# Substitutions in a minibinder for the bacteriophage SPP1 head-tail adaptor

Target, the bacteriophage SPP1 head-tail adaptor from an uncultured Caudovirales phage: MKATTPTNGVAIQPIVYPLNEGTATRMTVLVLNFETTATTCTTYWQLLTEDGKQLSQGNYTLTEEEFLTWGTDNNVVNEYVADAIGVVII

Starting binder, 91 residues: QSIKGQLAEIVEELIAVFKKNPGEGADFYREEYKERRKKVEKVIKGKLKEKREKALEHFDEMFEFMLKNRGSPEIPEMGRRFARKIIHALQ

All structures and binding effects described here were computed rather than measured.

1. The first variant combined A8K and F82W. In the starting binder, the initial reference, Ala8 on helix 1 lay against the target's Thr36, and Phe82 on helix 4 grazed its Gly71 and Thr72. The variant was predicted to bind less well than the reference. It could not be placed reliably on the target; perhaps lysine was too long for alanine's space.

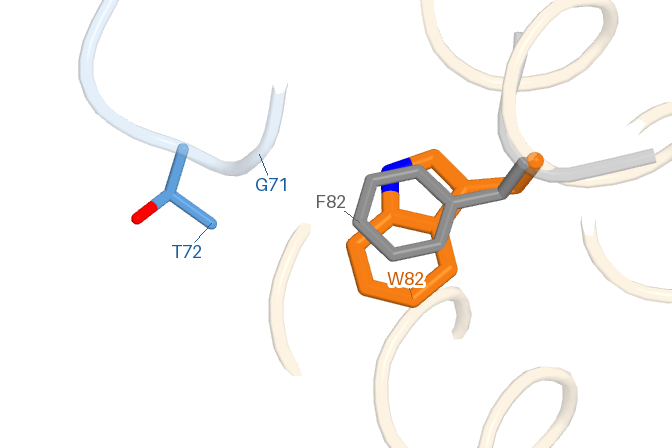
F82W overlaid on the reference pose near target Gly71 and Thr72, with the old side chain gray, the new one orange and target residues blue. The close-ups each come from a single predicted structure, whose polar contacts are dashed; the text goes by what most predictions agree on, which may be fewer bonds.

2. K4S and V11A shortened two helix 1 residues that touched the target's Thr37 and Thr36, respectively. Put simply, the pair loosened predicted binding. No dependable pose emerged, and the smaller side chains may have left this threonine loop poorly covered.

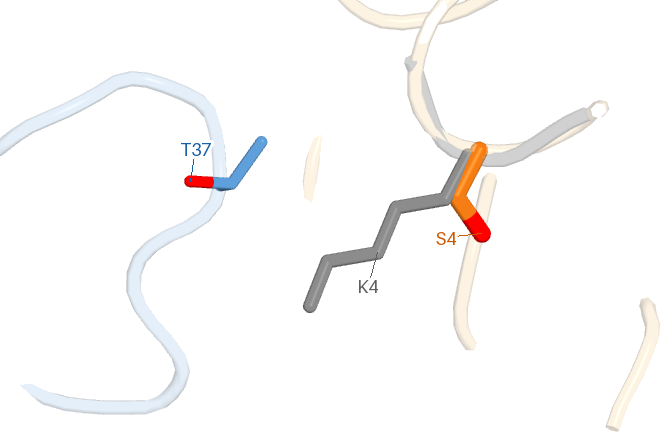
K4S overlaid on the reference pose beside target Thr37.

3. F82H came with R84D, which replaced a helix 4 arginine resting on the target's Thr39 and Phe67. From what the model said, these likely diminished binding. The pose was uncertain, but a short, charged aspartate would plausibly cover the target's aromatic ring poorly.

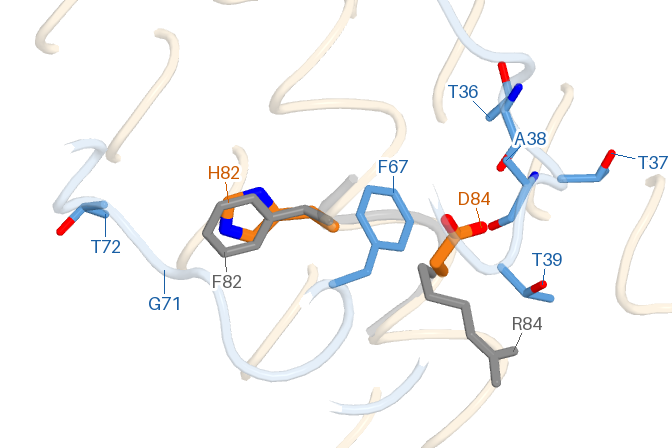
R84D and F82H overlaid on the reference pose near target Thr39, Phe67, Gly71 and Thr72.

4. E12D shortened a helix 1 residue hydrogen-bonded to the target's Thr36. R81F replaced a helix 4 arginine that contacted the target's Phe34, Phe67 and Trp70 and hydrogen-bonded to the backbone of its Trp70 and Gly71. This variant underperformed the reference in predicted binding and had no reliable placement. Phenylalanine might suit aromatic neighbours, but its ring cannot supply those hydrogen bonds.

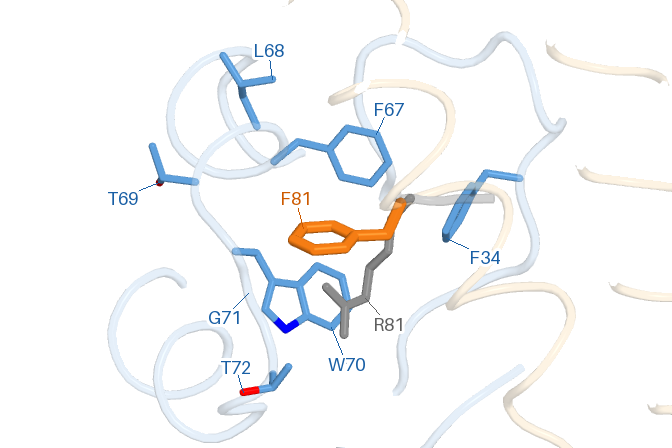
R81F overlaid on the reference pose among target Phe34, Phe67, Trp70 and Gly71.

5. R81Y put another ring at that site, while F65I changed the helix 3 residue touching the target's Thr72. The binder was expected to stick less tightly. Its contacts were unresolved, though tyrosine's single hydroxyl probably could not stand in for arginine's several hydrogen-bond donors.

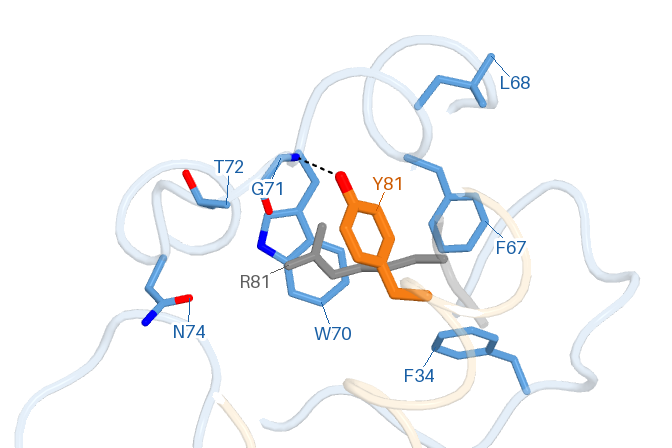
R81Y with target Phe34, Phe67, Trp70 and Gly71.

6. F65A and F82K removed both binder rings beside the target's Gly71 and Thr72. The model suggested that binding weakened. It offered no trustworthy pose, so lost cover over this loop, or poorer packing within the binder, remained only possible explanations.

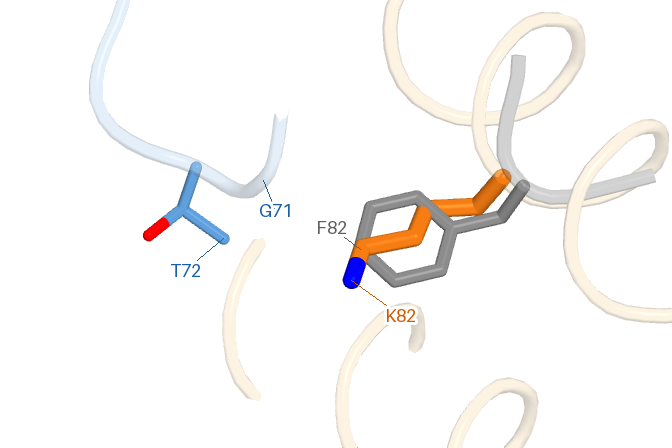
F82K beside target Gly71 and Thr72.

7. E77D shortened a helix 4 glutamate lying against the target's Phe34 and Trp70, and R81A trimmed the arginine in the same aromatic patch. The variant fell behind the reference in computed binding. Its position was unclear, but alanine could provide neither arginine's reach nor its side-chain hydrogen bonds.

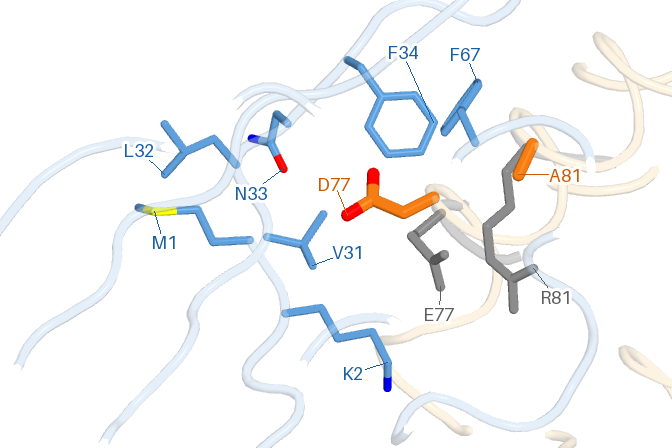
R81A and E77D overlaid on the reference pose near target Lys2, Phe34 and Phe67.

8. A8L added bulk next to the target's Thr36, and R84G removed the side chain covering its Thr39 and Phe67. In short, the predicted grip slackened. With no settled pose, either could have been responsible: leucine might crowd the loop, while glycine gives up contact and tends to destabilize helices.

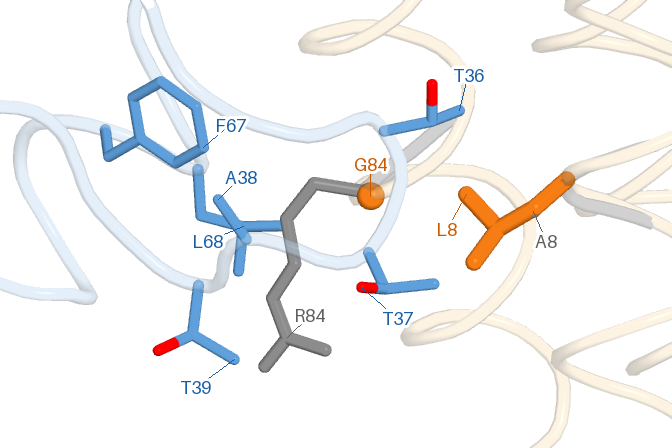
R84G and A8L overlaid on the reference pose near target Thr36, Thr39 and Phe67.

9. F65I returned, facing the target's Thr72, alongside K85R. The binder's Lys85, on helix 4, touched the target's Leu68 and hydrogen-bonded to its backbone. According to the model, binding likely declined, and no pose was convincing. K85R preserved the charge, so suspicion fell on the lost ring at 65, although neither substitution was tested alone.

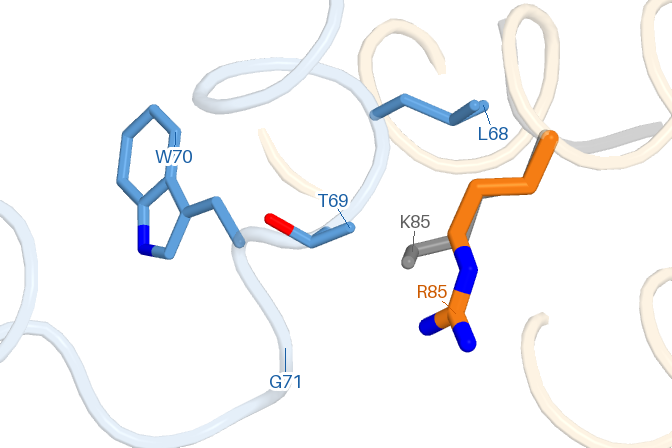
K85R beside target Leu68, Thr69, Trp70 and Gly71.

10. E77Y replaced the glutamate against the target's Phe34 and Trp70, and F82W enlarged the ring skimming its Gly71 and Thr72. This variant was predicted to outperform the reference by a wide margin, and replaced it. Tyr77 lay against the target's Met1, Asn33 and Phe34, and Trp82 against its Gly71. The binder's Arg80 gained a hydrogen bond to the target's Asn33, and its Lys85 one to the target's Trp70 backbone. Broader rings probably covered these loops better. F82W had also appeared in variant 1, so either A8K had masked its value or E77Y mattered more.

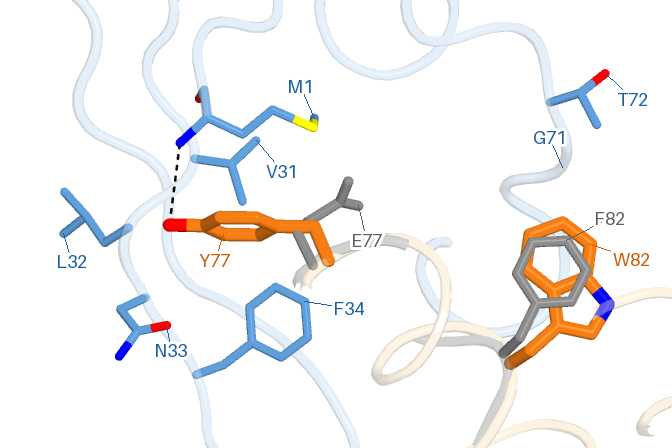
E77Y and F82W with target Met1, Asn33, Phe34, Gly71 and Thr72.

11. E74P changed a helix 4 residue now touching the target's Met1, and R84L replaced the arginine over its Thr39 and Phe67. Put simply, predicted binding became much looser. No credible pose remained. Proline may have disturbed the helix, and leucine may have lacked the necessary reach.

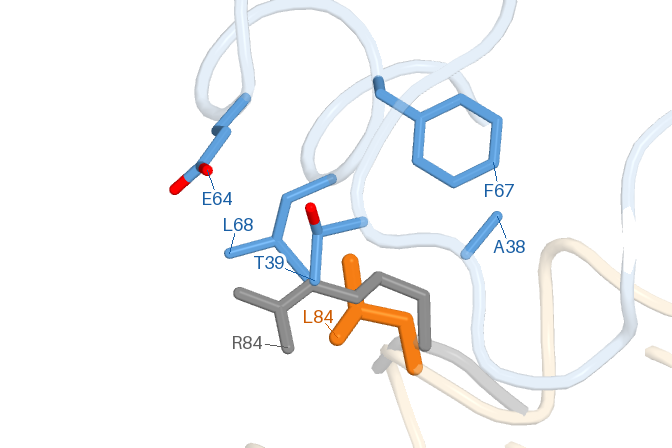
R84L near target Thr39, Glu64, Phe67 and Leu68.

12. R84Y placed a ring at the site facing the target's Thr39 and Phe67, and I87R changed a helix 4 residue with no consistent target contact. The model indicated that these likely enhanced binding, and the variant became the reference. Tyr84 kept both contacts, added the target's Leu68 and hydrogen-bonded to its Glu64. Arg87 touched the target's Thr37 and hydrogen-bonded to the backbone of its Thr36, Thr37 and Ala38. Tyrosine seemed suited to a nonpolar patch with a polar rim, and arginine to exposed loop carbonyls, but their contributions could not be separated.

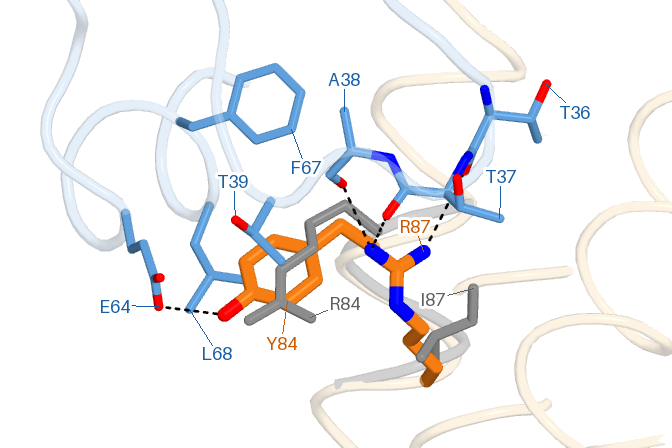
R84Y and I87R with target Thr36, Thr37, Ala38, Thr39, Glu64, Phe67 and Leu68.

13. E12N altered the residue hydrogen-bonded to the target's Thr36, and F65Y added a hydroxyl to the ring against its Thr72. This variant surpassed the reference in predicted binding and was carried forward. Both residues kept their partners, and the binder's Ala83 now also touched the target's Thr36. Such similar contacts did not clearly explain the gain.

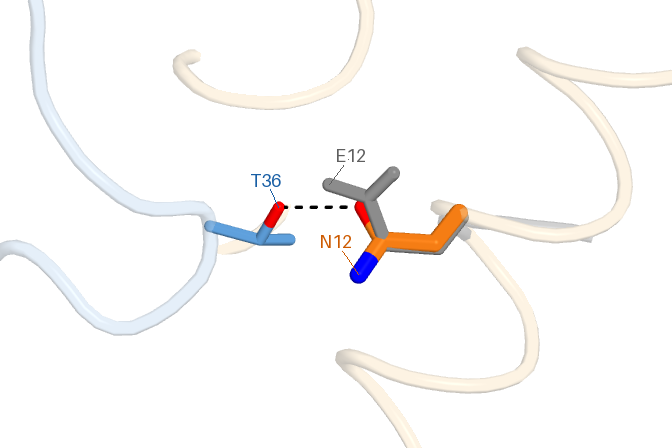
E12N beside target Thr36.

14. K4Q replaced the lysine against the target's Thr37, and Y77E restored glutamate where tyrosine met its Met1, Asn33 and Phe34. The binder was expected to hold on less tightly. Gln4 only brushed Thr37. Glu77 kept Phe34 and formed a salt bridge with the target's Lys2, but lost Met1 and Asn33. The binder's Glu74 and Ala83 also lost their contacts with the target's Met1 and Thr36. An exposed salt bridge apparently did not offset the reduced packing.

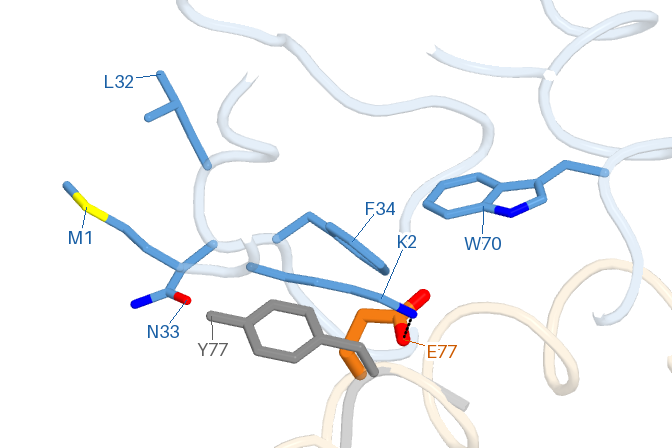
Y77E with target Met1, Lys2, Asn33 and Phe34.

15. E74S shortened the residue touching the target's Met1, and R81G removed the side chain reaching its Phe34, Phe67, Trp70 and Gly71. By the model's account, binding likely dropped sharply, leaving no reliable pose. Like every earlier replacement of Arg81, this suggested an important anchor, though each came with a second substitution.

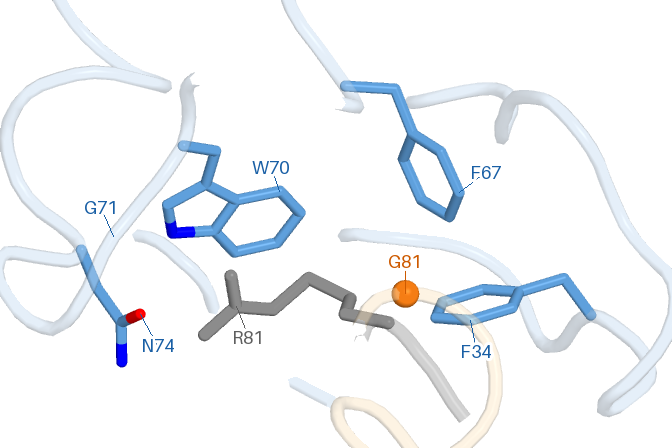
R81G overlaid on the reference pose near target Phe34, Phe67, Trp70 and Gly71.

16. R80H replaced a helix 4 arginine that hydrogen-bonded to the target's Asn33 and lay along its Phe34, Glu35 and Thr36. A83W enlarged the alanine against that same Thr36. The variant fell far short of the reference in computed binding and could not be positioned with confidence. Histidine may have been too short to span the loop, or tryptophan too large to fit beside it.

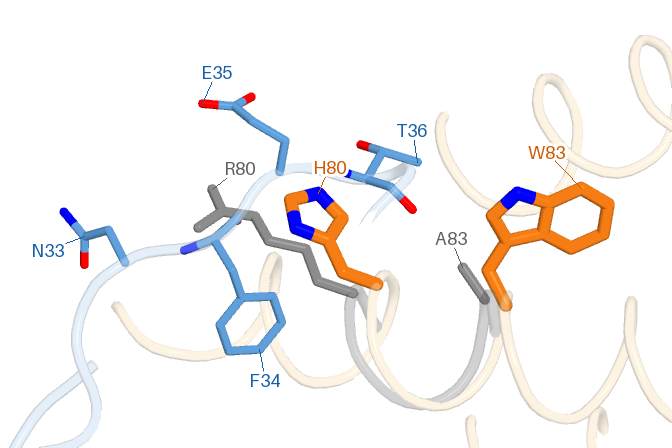
R80H and A83W with target Asn33, Phe34, Glu35 and Thr36.

17. N12Q lengthened the residue hydrogen-bonded to the target's Thr36, and Y77I replaced the ring against its Met1, Asn33 and Phe34. In plain terms, the binder was predicted to stick far less tightly. Gln12 kept its hydrogen bond, while Ile77 retained Met1 and Phe34 but lost Asn33. The binder's Glu74, Met78 and Arg80 gained interactions with the target's Asn74, Trp70 and Phe34 backbone, respectively. However, its Trp82 and Ala83 lost contact, and its Lys85 lost the bond to the target's Trp70. Branched isoleucine may have shifted how helix 4 sat, though N12Q could also have contributed.

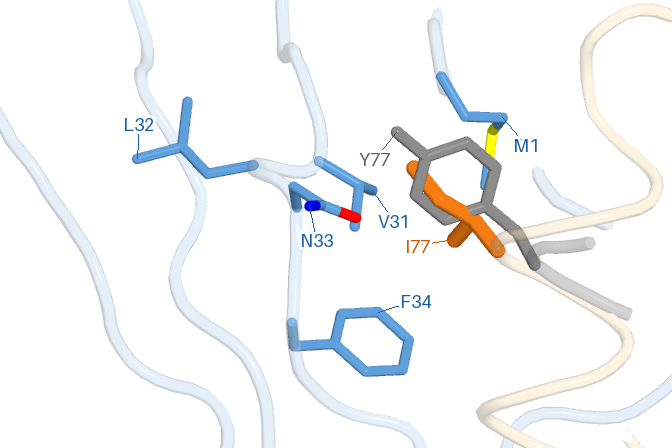
Y77I with target Met1, Asn33 and Phe34.

The best design was variant 13, carrying E12N, F65Y, E77Y, F82W, R84Y and I87R. It was predicted to bind far better than the starting binder, with a confidently modelled interface.

Final binder: QSIKGQLAEIVNELIAVFKKNPGEGADFYREEYKERRKKVEKVIKGKLKEKREKALEHFDEMFEYMLKNRGSPEIPYMGRRWAYKIRHALQ

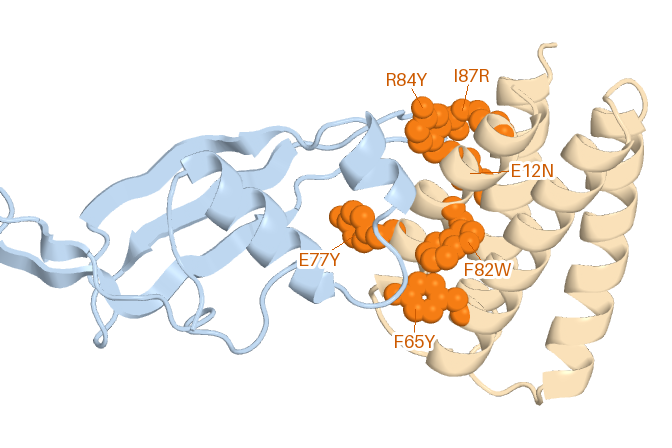
The final complex, with the target pale blue, the binder pale orange and side chains differing from the start as orange spheres.

For this target, the predictions favored an interface carried by the binder's helix 4. Arginines at 80, 81 and 87 combined long reach with hydrogen bonds: to the target's Asn33, its Trp70–Gly71 backbone and its Thr36–Ala38 backbone, respectively. Arg81 also lay against the target's aromatic patch, while the binder's Lys85 and His88 met the target's Leu68. Aromatic side chains were favored around these anchors: Tyr77 by the target's Met1, Asn33 and Phe34, Tyr84 by its Phe67 and Glu64, and Trp82 and Tyr65 by its Gly71 and Thr72. Around the target's Thr36 and Thr37, the preferred binder kept small alanines at 8 and 83, along with Lys4, Val11 and a hydrogen-bonding Asn12.

The predictions argued against replacing the binder's Arg80 or Arg81, adding bulk at 8 or 83, giving up rings at 65, 77 or 82, and putting glycine or proline in helix 4. Because substitutions always came in pairs, each single-position preference remained an inference.